# A nanobody against the biotin carboxyl carrier protein of Moorella

The surface covered in this study is a patch of strands and connecting loops on the biotin carboxyl carrier protein of acetyl-CoA carboxylase from Moorella. It presents a mixture of charged, polar and hydrophobic side chains to the binder, a nanobody of 112 residues. All structures and binding effects described here come from computation, and none is measured.

Target sequence: MKRHFQVTVNGETFNVEVEELGRGFDYLQPVIKNQSKKSTFIYHNDIPNQRPHMPQNDFTVTAPLPGTVVDVWVKPGQKVSQGQVLLIIEAMKMENEIQAPFDGVVHEIMVQAGSSVTGGQPLVRLGH

Starting nanobody: EVQLVESGGGLVQAGGSLRLSCVASGILDVNYPMAWYRQPPGNERDWVATIKRDRTPYADSVKGRFTVSRDNAKNTLYLQMNSLEPEDTATYYCWDQEYDIWGQGTLVTVSS

The predicted pose of the binder on its target:
Amino acid sequence: MKRHFQVTVNGETFNVEVEELGRGFDYLQPVIKNQSKKSTFIYHNDIPNQRPHMPQNDFTVTAPLPGTVVDVWVKPGQKVSQGQVLLIIEAMKMENEIQAPFDGVVHEIMVQAGSSVTGGQPLVRLGH
Amino acid sequence: EVQLVESGGGLVQAGGSLRLSCVASGILDVNYPMAWYRQPPGNERDWVATIKRDRTPYADSVKGRFTVSRDNAKNTLYLQMNSLEPEDTATYYCWDQEYDIWGQGTLVTVSS
Repeated sequence: MKRHFQVTVNGETFNVEVEELGRGFDYLQPVIKNQSKKSTFIYHNDIPNQRPHMPQNDFTVTAPLPGTVVDVWVKPGQKVSQGQVLLIIEAMKMENEIQAPFDGVVHEIMVQAGSSVTGGQPLVRLGH
Repeated sequence: EVQLVESGGGLVQAGGSLRLSCVASGILDVNYPMAWYRQPPGNERDWVATIKRDRTPYADSVKGRFTVSRDNAKNTLYLQMNSLEPEDTATYYCWDQEYDIWGQGTLVTVSS
């Protein structure tokens, strides 16, 4: 089954065709630039460029890969905008900025500077 | 008690420049973020840029046009705004994470 995706990296948009080989999405886009494109993977369903009003109240921002939390730049209760840096994770000797995927309010911070995290580990819970 | 006071706002034509200042009444620790936010008329307050030590991330809408800098001797945070657009019209606020305080804001109006 072939699927088409529109992927934006550094302001540049690509049309990508993905063919499933019996495993699901684990094989997406090996030919796309994989540096600096560590943007939000969270908006798989985000078609409109507006802040979505979905039935869920909170959204959990997770670690994209294993690493160590270097710094936390936000506090519980703080209003944040899409793209705003929430915290920084060091992975493979690179500092990765973890950004808010949409406008929201920080409800909970589940890590602190010095925390070790695994891929997919919850970091920050955002709400409206 | 630390207080923040913004200044430098005003009316400017599109394509023009303004420099905003945020003066703190006390010494600020550079190891805590400070940020600029803006509130367009009738809209929510939006993040513009943050500064912490040597890192200065910017919102996509202002990258390349706005520059944050700091004068530690004067306890002052600056926002240099170039190539201003009508969409930049807003009240601009300075925020300090260490004390969780805001300035009173300074109005920037960009006319066509």

Residues are numbered sequentially along each chain, without an antibody numbering scheme. Every mutation is in the binder, and each trial is made on, and compared with, the working design, meaning the best so far.

## CDR2 and its neighboring loops

Trial 1 changes Arg55 to Gly in CDR2. The starting nanobody has no reliable placement on the target, so the arginine has no assignable partners. The mutation is computed to be unfavorable. The variant's placement is also uncertain, leaving the loss unexplained.

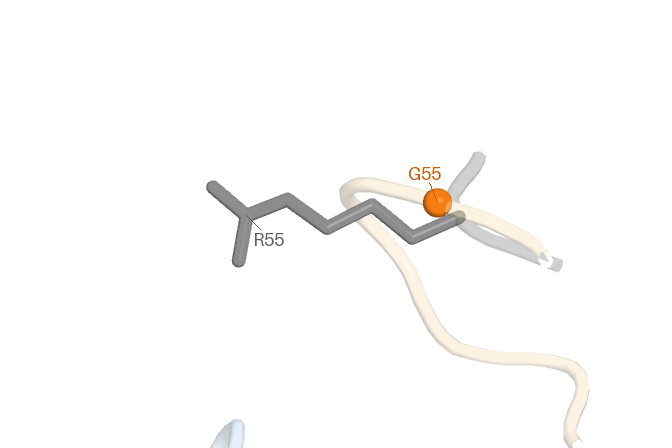
Arg55 to Gly, with the old side chain in gray and the new residue in orange; target residues, blue in these close-ups, are too distant to appear here. The close-ups each come from a single predicted structure, whose polar contacts are dashed; the text follows the consensus of the predictions, so the two can differ.

Trial 2 changes Lys52 to Ser, another CDR2 position without defined contacts. Predicted binding is reduced. No dependable complex emerges to show why, and the lysine stays.

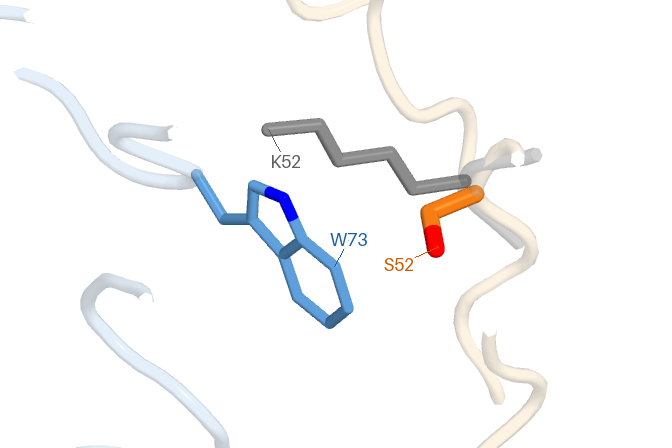
Lys52 to Ser, beside target Trp73.

Trial 3 combines Pro33 to Glu in CDR1, Thr50 to Asp in CDR2 and Asp100 to Ser in CDR3, none of which has an established partner. The result is a predicted loss. The binding mode remains unresolved, and the effects of the mutations cannot be separated.

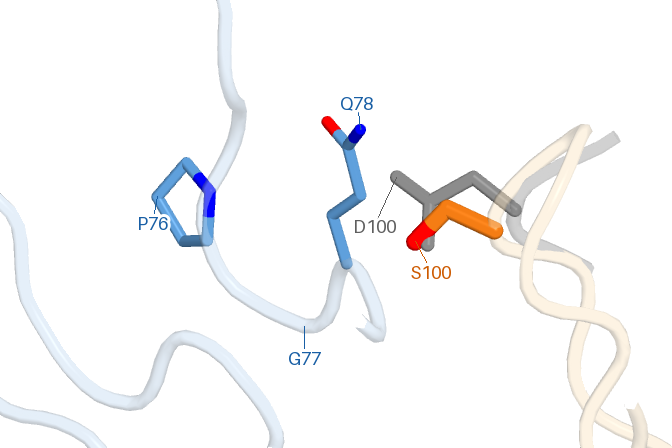
Asp100 to Ser, with target Pro76, Gly77 and Gln78.

Trial 4 changes Thr50 to Met, replacing a short polar side chain whose contacts are undefined. The variant is predicted to bind more tightly and becomes the working design. The nanobody now takes a definite position, with Met50 resting against target Trp73 and Val85. A longer, flexible, nonpolar side chain probably reaches this hydrophobic patch where threonine cannot.

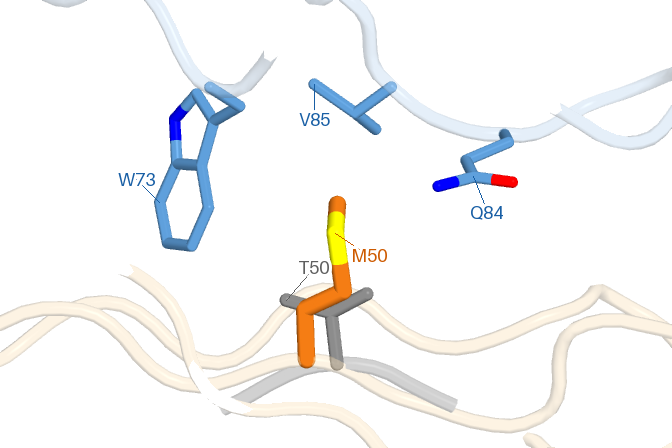
Thr50 to Met, with target Trp73, Gln84 and Val85.

## Around target Asp71 and Lys75

Trial 5 changes Arg53 to Gly in CDR2, where the arginine forms a salt bridge with target Asp71. A large predicted loss follows, and the variant cannot be placed reliably. Removal of the charge pair is a likely cause, although glycine may also loosen the loop.

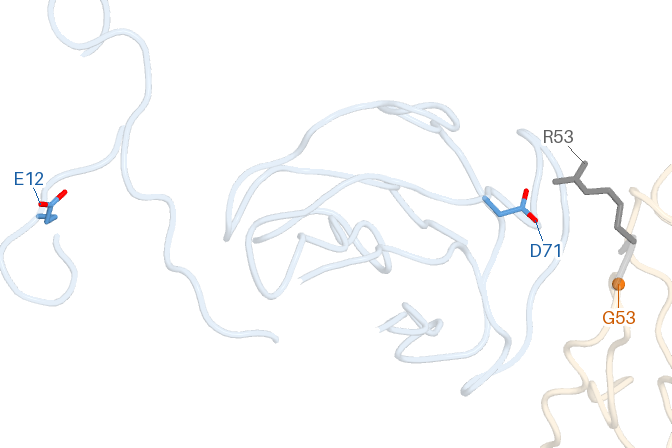
Arg53 to Gly, with target Glu12 and Asp71.

Trial 6 makes Met50 to Thr, Arg53 to Asp and Gln97 to Ser. Met50 lies against target Trp73 and Val85, and Arg53 pairs with target Asp71. Gln97, in CDR3, hydrogen bonds to the target's Trp73 backbone and to its Gln78, and meets target Lys75 through packing and a backbone hydrogen bond. The combination is computed to be unfavorable, and no clear binding mode remains. Shorter side chains may fall short of their partners, and Asp53 may repel target Asp71, but the share of each is unknown.

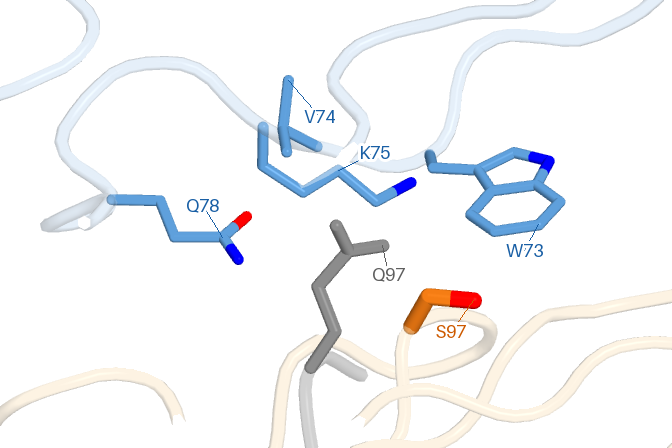
Gln97 to Ser, with target Trp73, Val74, Lys75 and Gln78.

Trial 7 changes Asp100 to Phe, at a position that only grazes target Lys75. Predicted binding is sharply reduced, and the nanobody's position becomes uncertain. So light a contact does not explain the size of the effect. The acid may offer longer-range attraction to the lysine or support the shape of CDR3.

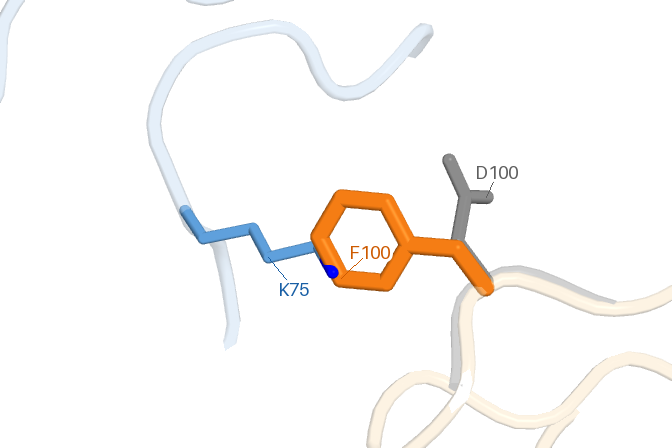
Asp100 to Phe, near target Lys75.

## CDR2 over target Trp73, Ile88 and Glu95

Trial 8 brings together Asn31 to Asp, Ile51 to Val and Pro57 to Leu. Asn31, in CDR1, has no persistent target contact, Ile51 brushes target Trp73, and Pro57 sits against target Trp73 and Val85. The outcome is a large predicted gain, and all three mutations enter the working design. Asp31 still has no steady partner and Val51 remains marginal, while Leu57 keeps the proline's contacts and also reaches target Ile88. Broader hydrophobic coverage is a plausible reason, but no variant isolates the leucine's contribution.

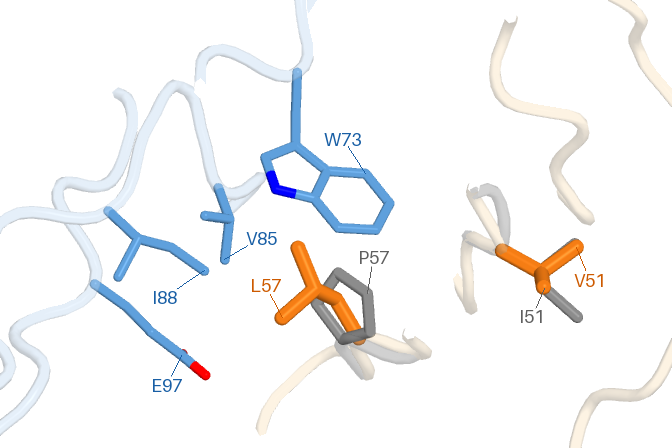
Pro57 to Leu and Ile51 to Val, with target Trp73, Val85, Ile88 and Glu97.

Trial 9 makes Met50 to Trp, Arg55 to Val and Gln97 to Leu. Met50 and Arg55 both lean on target Trp73, Arg55 also forms a salt bridge with target Glu95, and Gln97 hydrogen bonds to target Trp73, Lys75 and Gln78. The variant is predicted to bind much more weakly and has no settled placement. Valine and leucine cannot supply the polar side-chain interactions, and tryptophan may crowd position 50, so any of the three could contribute.

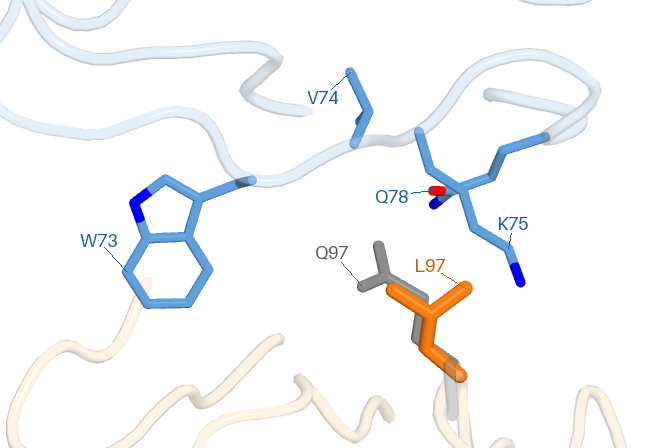
Gln97 to Leu, with target Trp73, Val74, Lys75 and Gln78.

Trial 10 combines Arg55 to Lys, Leu57 to Thr and Glu98 to Arg. Arg55 engages target Trp73 and Glu95, Leu57 covers target Trp73, Val85 and Ile88, and Glu98 in CDR3 lightly contacts target Lys75. The set is computed to be strongly unfavorable, with no trustworthy complex. Lysine keeps the charge but has less reach, threonine offers less nonpolar surface, and Arg98 may repel target Lys75. The trial does not show whether lysine alone would serve.

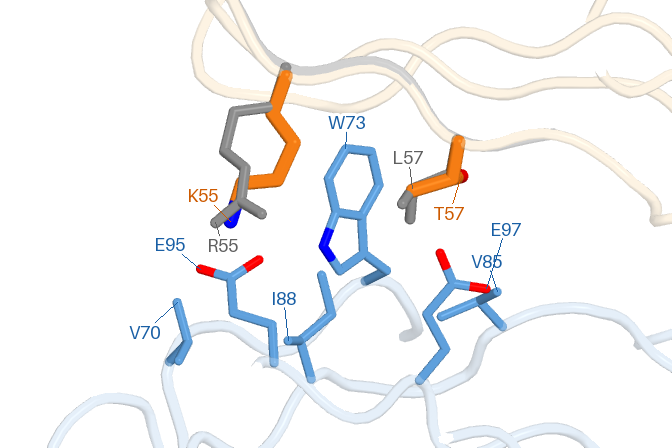
Arg55 to Lys and Leu57 to Thr, with target Trp73, Val85, Ile88 and Glu95.

Trial 11 changes Arg55 to Gly again, now in a design where the arginine lies along target Trp73 and pairs with target Glu95. Predicted binding is greatly reduced, and the binding mode is no longer defined. Glycine can provide neither packing nor charge, which probably accounts for the loss.

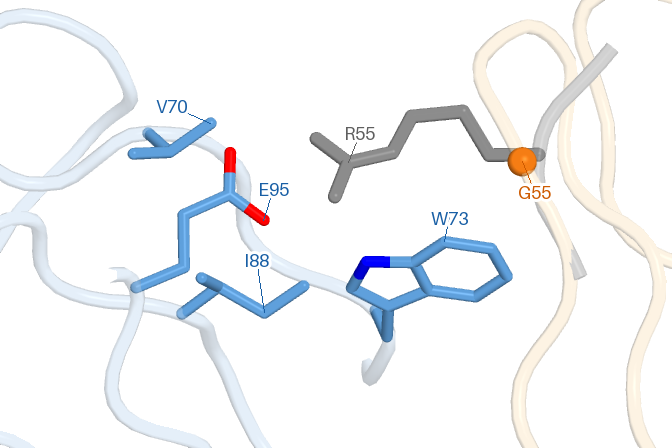
Arg55 to Gly, with target Val70, Trp73, Ile88 and Glu95.

Trial 12 changes Arg55 to Leu, starting from the same contacts with target Trp73 and Glu95. This brings a large predicted loss. Leu55 still packs against the target tryptophan, but the salt bridge is gone. Nonpolar contact alone therefore seems insufficient here, whereas arginine offers both a surface for the ring and a positive tip for the acid.

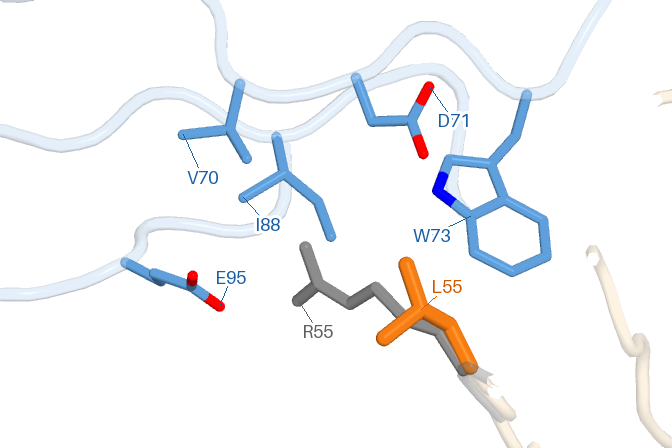
Arg55 to Leu, with target Val70, Asp71, Trp73, Ile88 and Glu95.

Trial 13 changes Thr56 to Ile, where the threonine just skims target Trp73. The variant is predicted to bind more weakly. Ile56 makes no lasting target contact, so its added hydrophobic surface probably goes unused.

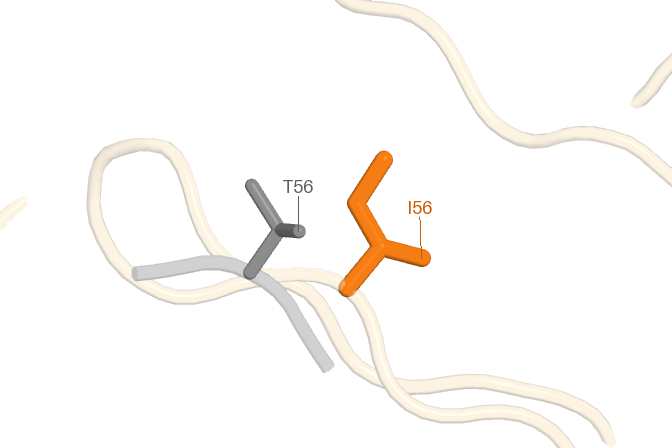
Thr56 to Ile, with no target residue near enough to be drawn.

Trial 14 makes Lys52 to Val, Thr56 to Ser and Leu57 to Val. Lys52 packs against target Asp71 and Trp73, forms a salt bridge with that aspartate, and hydrogen bonds to the backbone of target Val72. Thr56 is at the fringe of target Trp73, while Leu57 spans target Trp73, Val85 and Ile88. Predicted binding is much reduced, and the nanobody has no clear position. Loss of the lysine's polar interactions and a shorter reach at position 57 are both plausible causes.

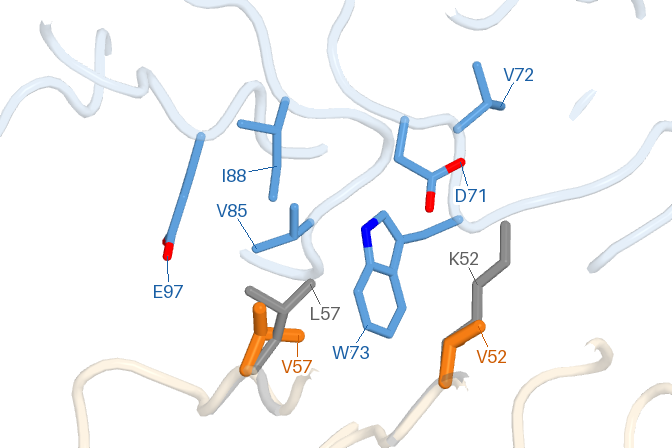
Leu57 to Val and Lys52 to Val, with target Asp71, Val72, Trp73, Val85 and Ile88.

## CDR1 and CDR3 beside target Trp73 and Gln78

Trial 15 combines Pro33 to Ala, Trp95 to Ser and Asp100 to Lys. Pro33 rests on target Trp73, the binder's Trp95 lies against target Gln78, and Asp100 makes glancing contact with target Lys75. Together the mutations are computed to be highly unfavorable, and no new contacts can be assigned reliably. The smaller residues may give up packing, while Lys100 would bring a positive charge near the target lysine.

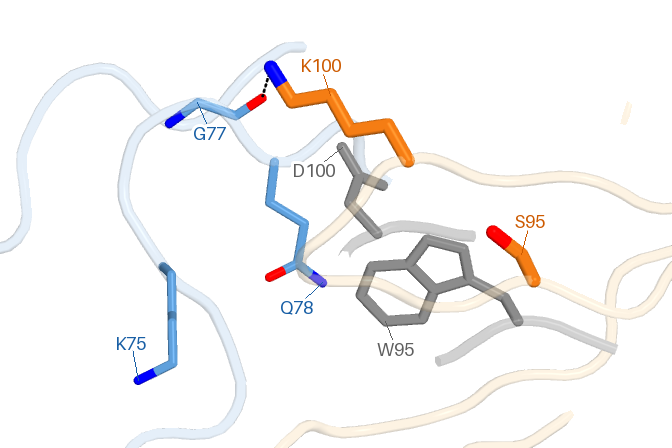
Asp100 to Lys and Trp95 to Ser, with target Lys75, Gly77 and Gln78.

Trial 16 changes only Pro33 to Phe, at the CDR1 contact with target Trp73. The predicted loss is large, and the complex is poorly defined. A phenyl ring may be too big for the space, or the loop may depend on the backbone restraint of proline.

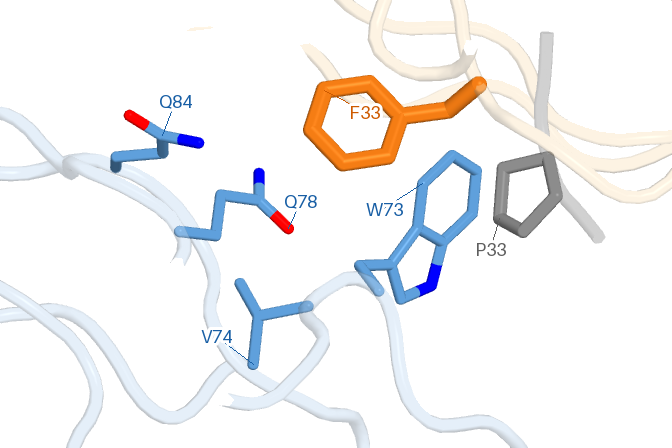
Pro33 to Phe, with target Trp73, Val74, Gln78 and Gln84.

## The edge and center of the CDR2 face

Trial 17 changes Tyr58 to Ala, at a CDR2 position with no consistent target contact. Predicted binding is improved, and Ala58 joins the working design. The alanine has no steady partner either. Elsewhere, the binder's framework Asp60 now comes close to target Glu97, a like-charge pairing that is not expected to help. The contacts do not explain this gain.

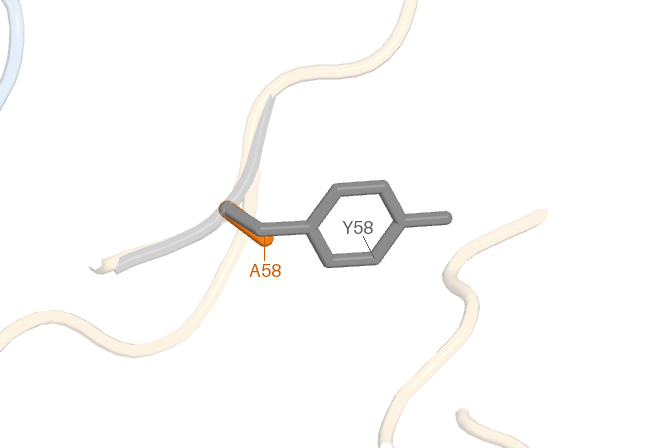
Tyr58 to Ala, with no target residue near enough to be drawn.

Trial 18 makes Pro33 to Val, Met50 to Phe and Arg55 to Asn. All three original residues touch target Trp73, with Met50 also meeting target Val85 and Arg55 pairing with target Glu95. The variant is predicted to bind far more weakly and lacks a dependable placement. Neutral asparagine cannot keep the salt bridge, and the other mutations may disturb the fit around the tryptophan.

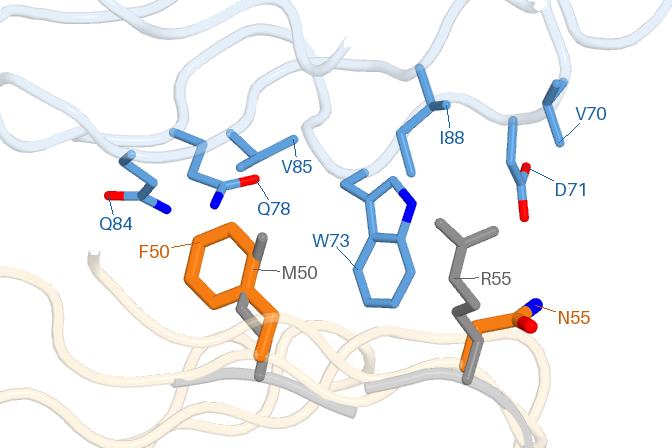
Met50 to Phe and Arg55 to Asn, with target residues including Asp71, Trp73, Val85 and Ile88.

## The whole interface

The best design is the one from trial 17, carrying Asn31 to Asp, Thr50 to Met, Ile51 to Val, Pro57 to Leu and Tyr58 to Ala. It is predicted to bind far more tightly than the starting nanobody, and its interface is modelled with confidence.

Final nanobody: EVQLVESGGGLVQAGGSLRLSCVASGILDVDYPMAWYRQPPGNERDWVAMVKRDRTLAADSVKGRFTVSRDNAKNTLYLQMNSLEPEDTATYYCWDQEYDIWGQGTLVTVSS

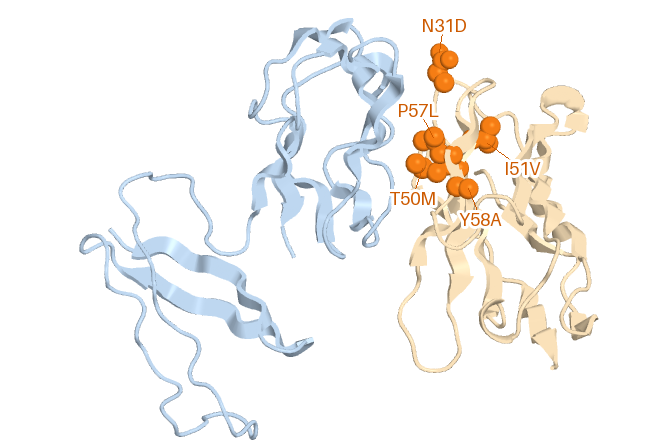
The final complex, with the target in pale blue, the binder in pale orange and the side chains that differ from the start as orange spheres.

The framework also takes part in this model. Binder Tyr37 hydrogen bonds to target Gln84, and binder Arg45 and Trp47 make backbone hydrogen bonds with target Ser81. Trp47 also covers target Gly83, Gln84 and Val85, while binder Lys63 forms a salt bridge with target Glu97. Binder Asp46 and Asp60 sit near like charges, target Asp103 and Glu97 respectively. No trial tests these framework positions.

The predictions favor a binder that surrounds target Trp73 and extends onto target Val85 and Ile88 with nonpolar side chains of modest size: proline at 33, methionine at 50 and leucine at 57, the last supported only by combined mutations. Around this patch they favor long, positive side chains, with Lys52 and Arg53 facing target Asp71 and Arg55 facing target Glu95. In CDR3, the favored design keeps a hydrogen-bonding Gln97 and an aromatic Trp95 beside target Gln78, though neither is tested alone, and an acidic Asp100 near target Lys75.

The predictions argue against removing the positive charges of CDR2, placing phenylalanine at binder position 33 or 100, or adding hydrophobic bulk at 56. Aromatic residues at 50 are also suspect, although they appear only alongside other mutations. Added nonpolar surface is expected to help where it meets the target's hydrophobic patch and leaves the surrounding salt bridges and hydrogen bonds intact.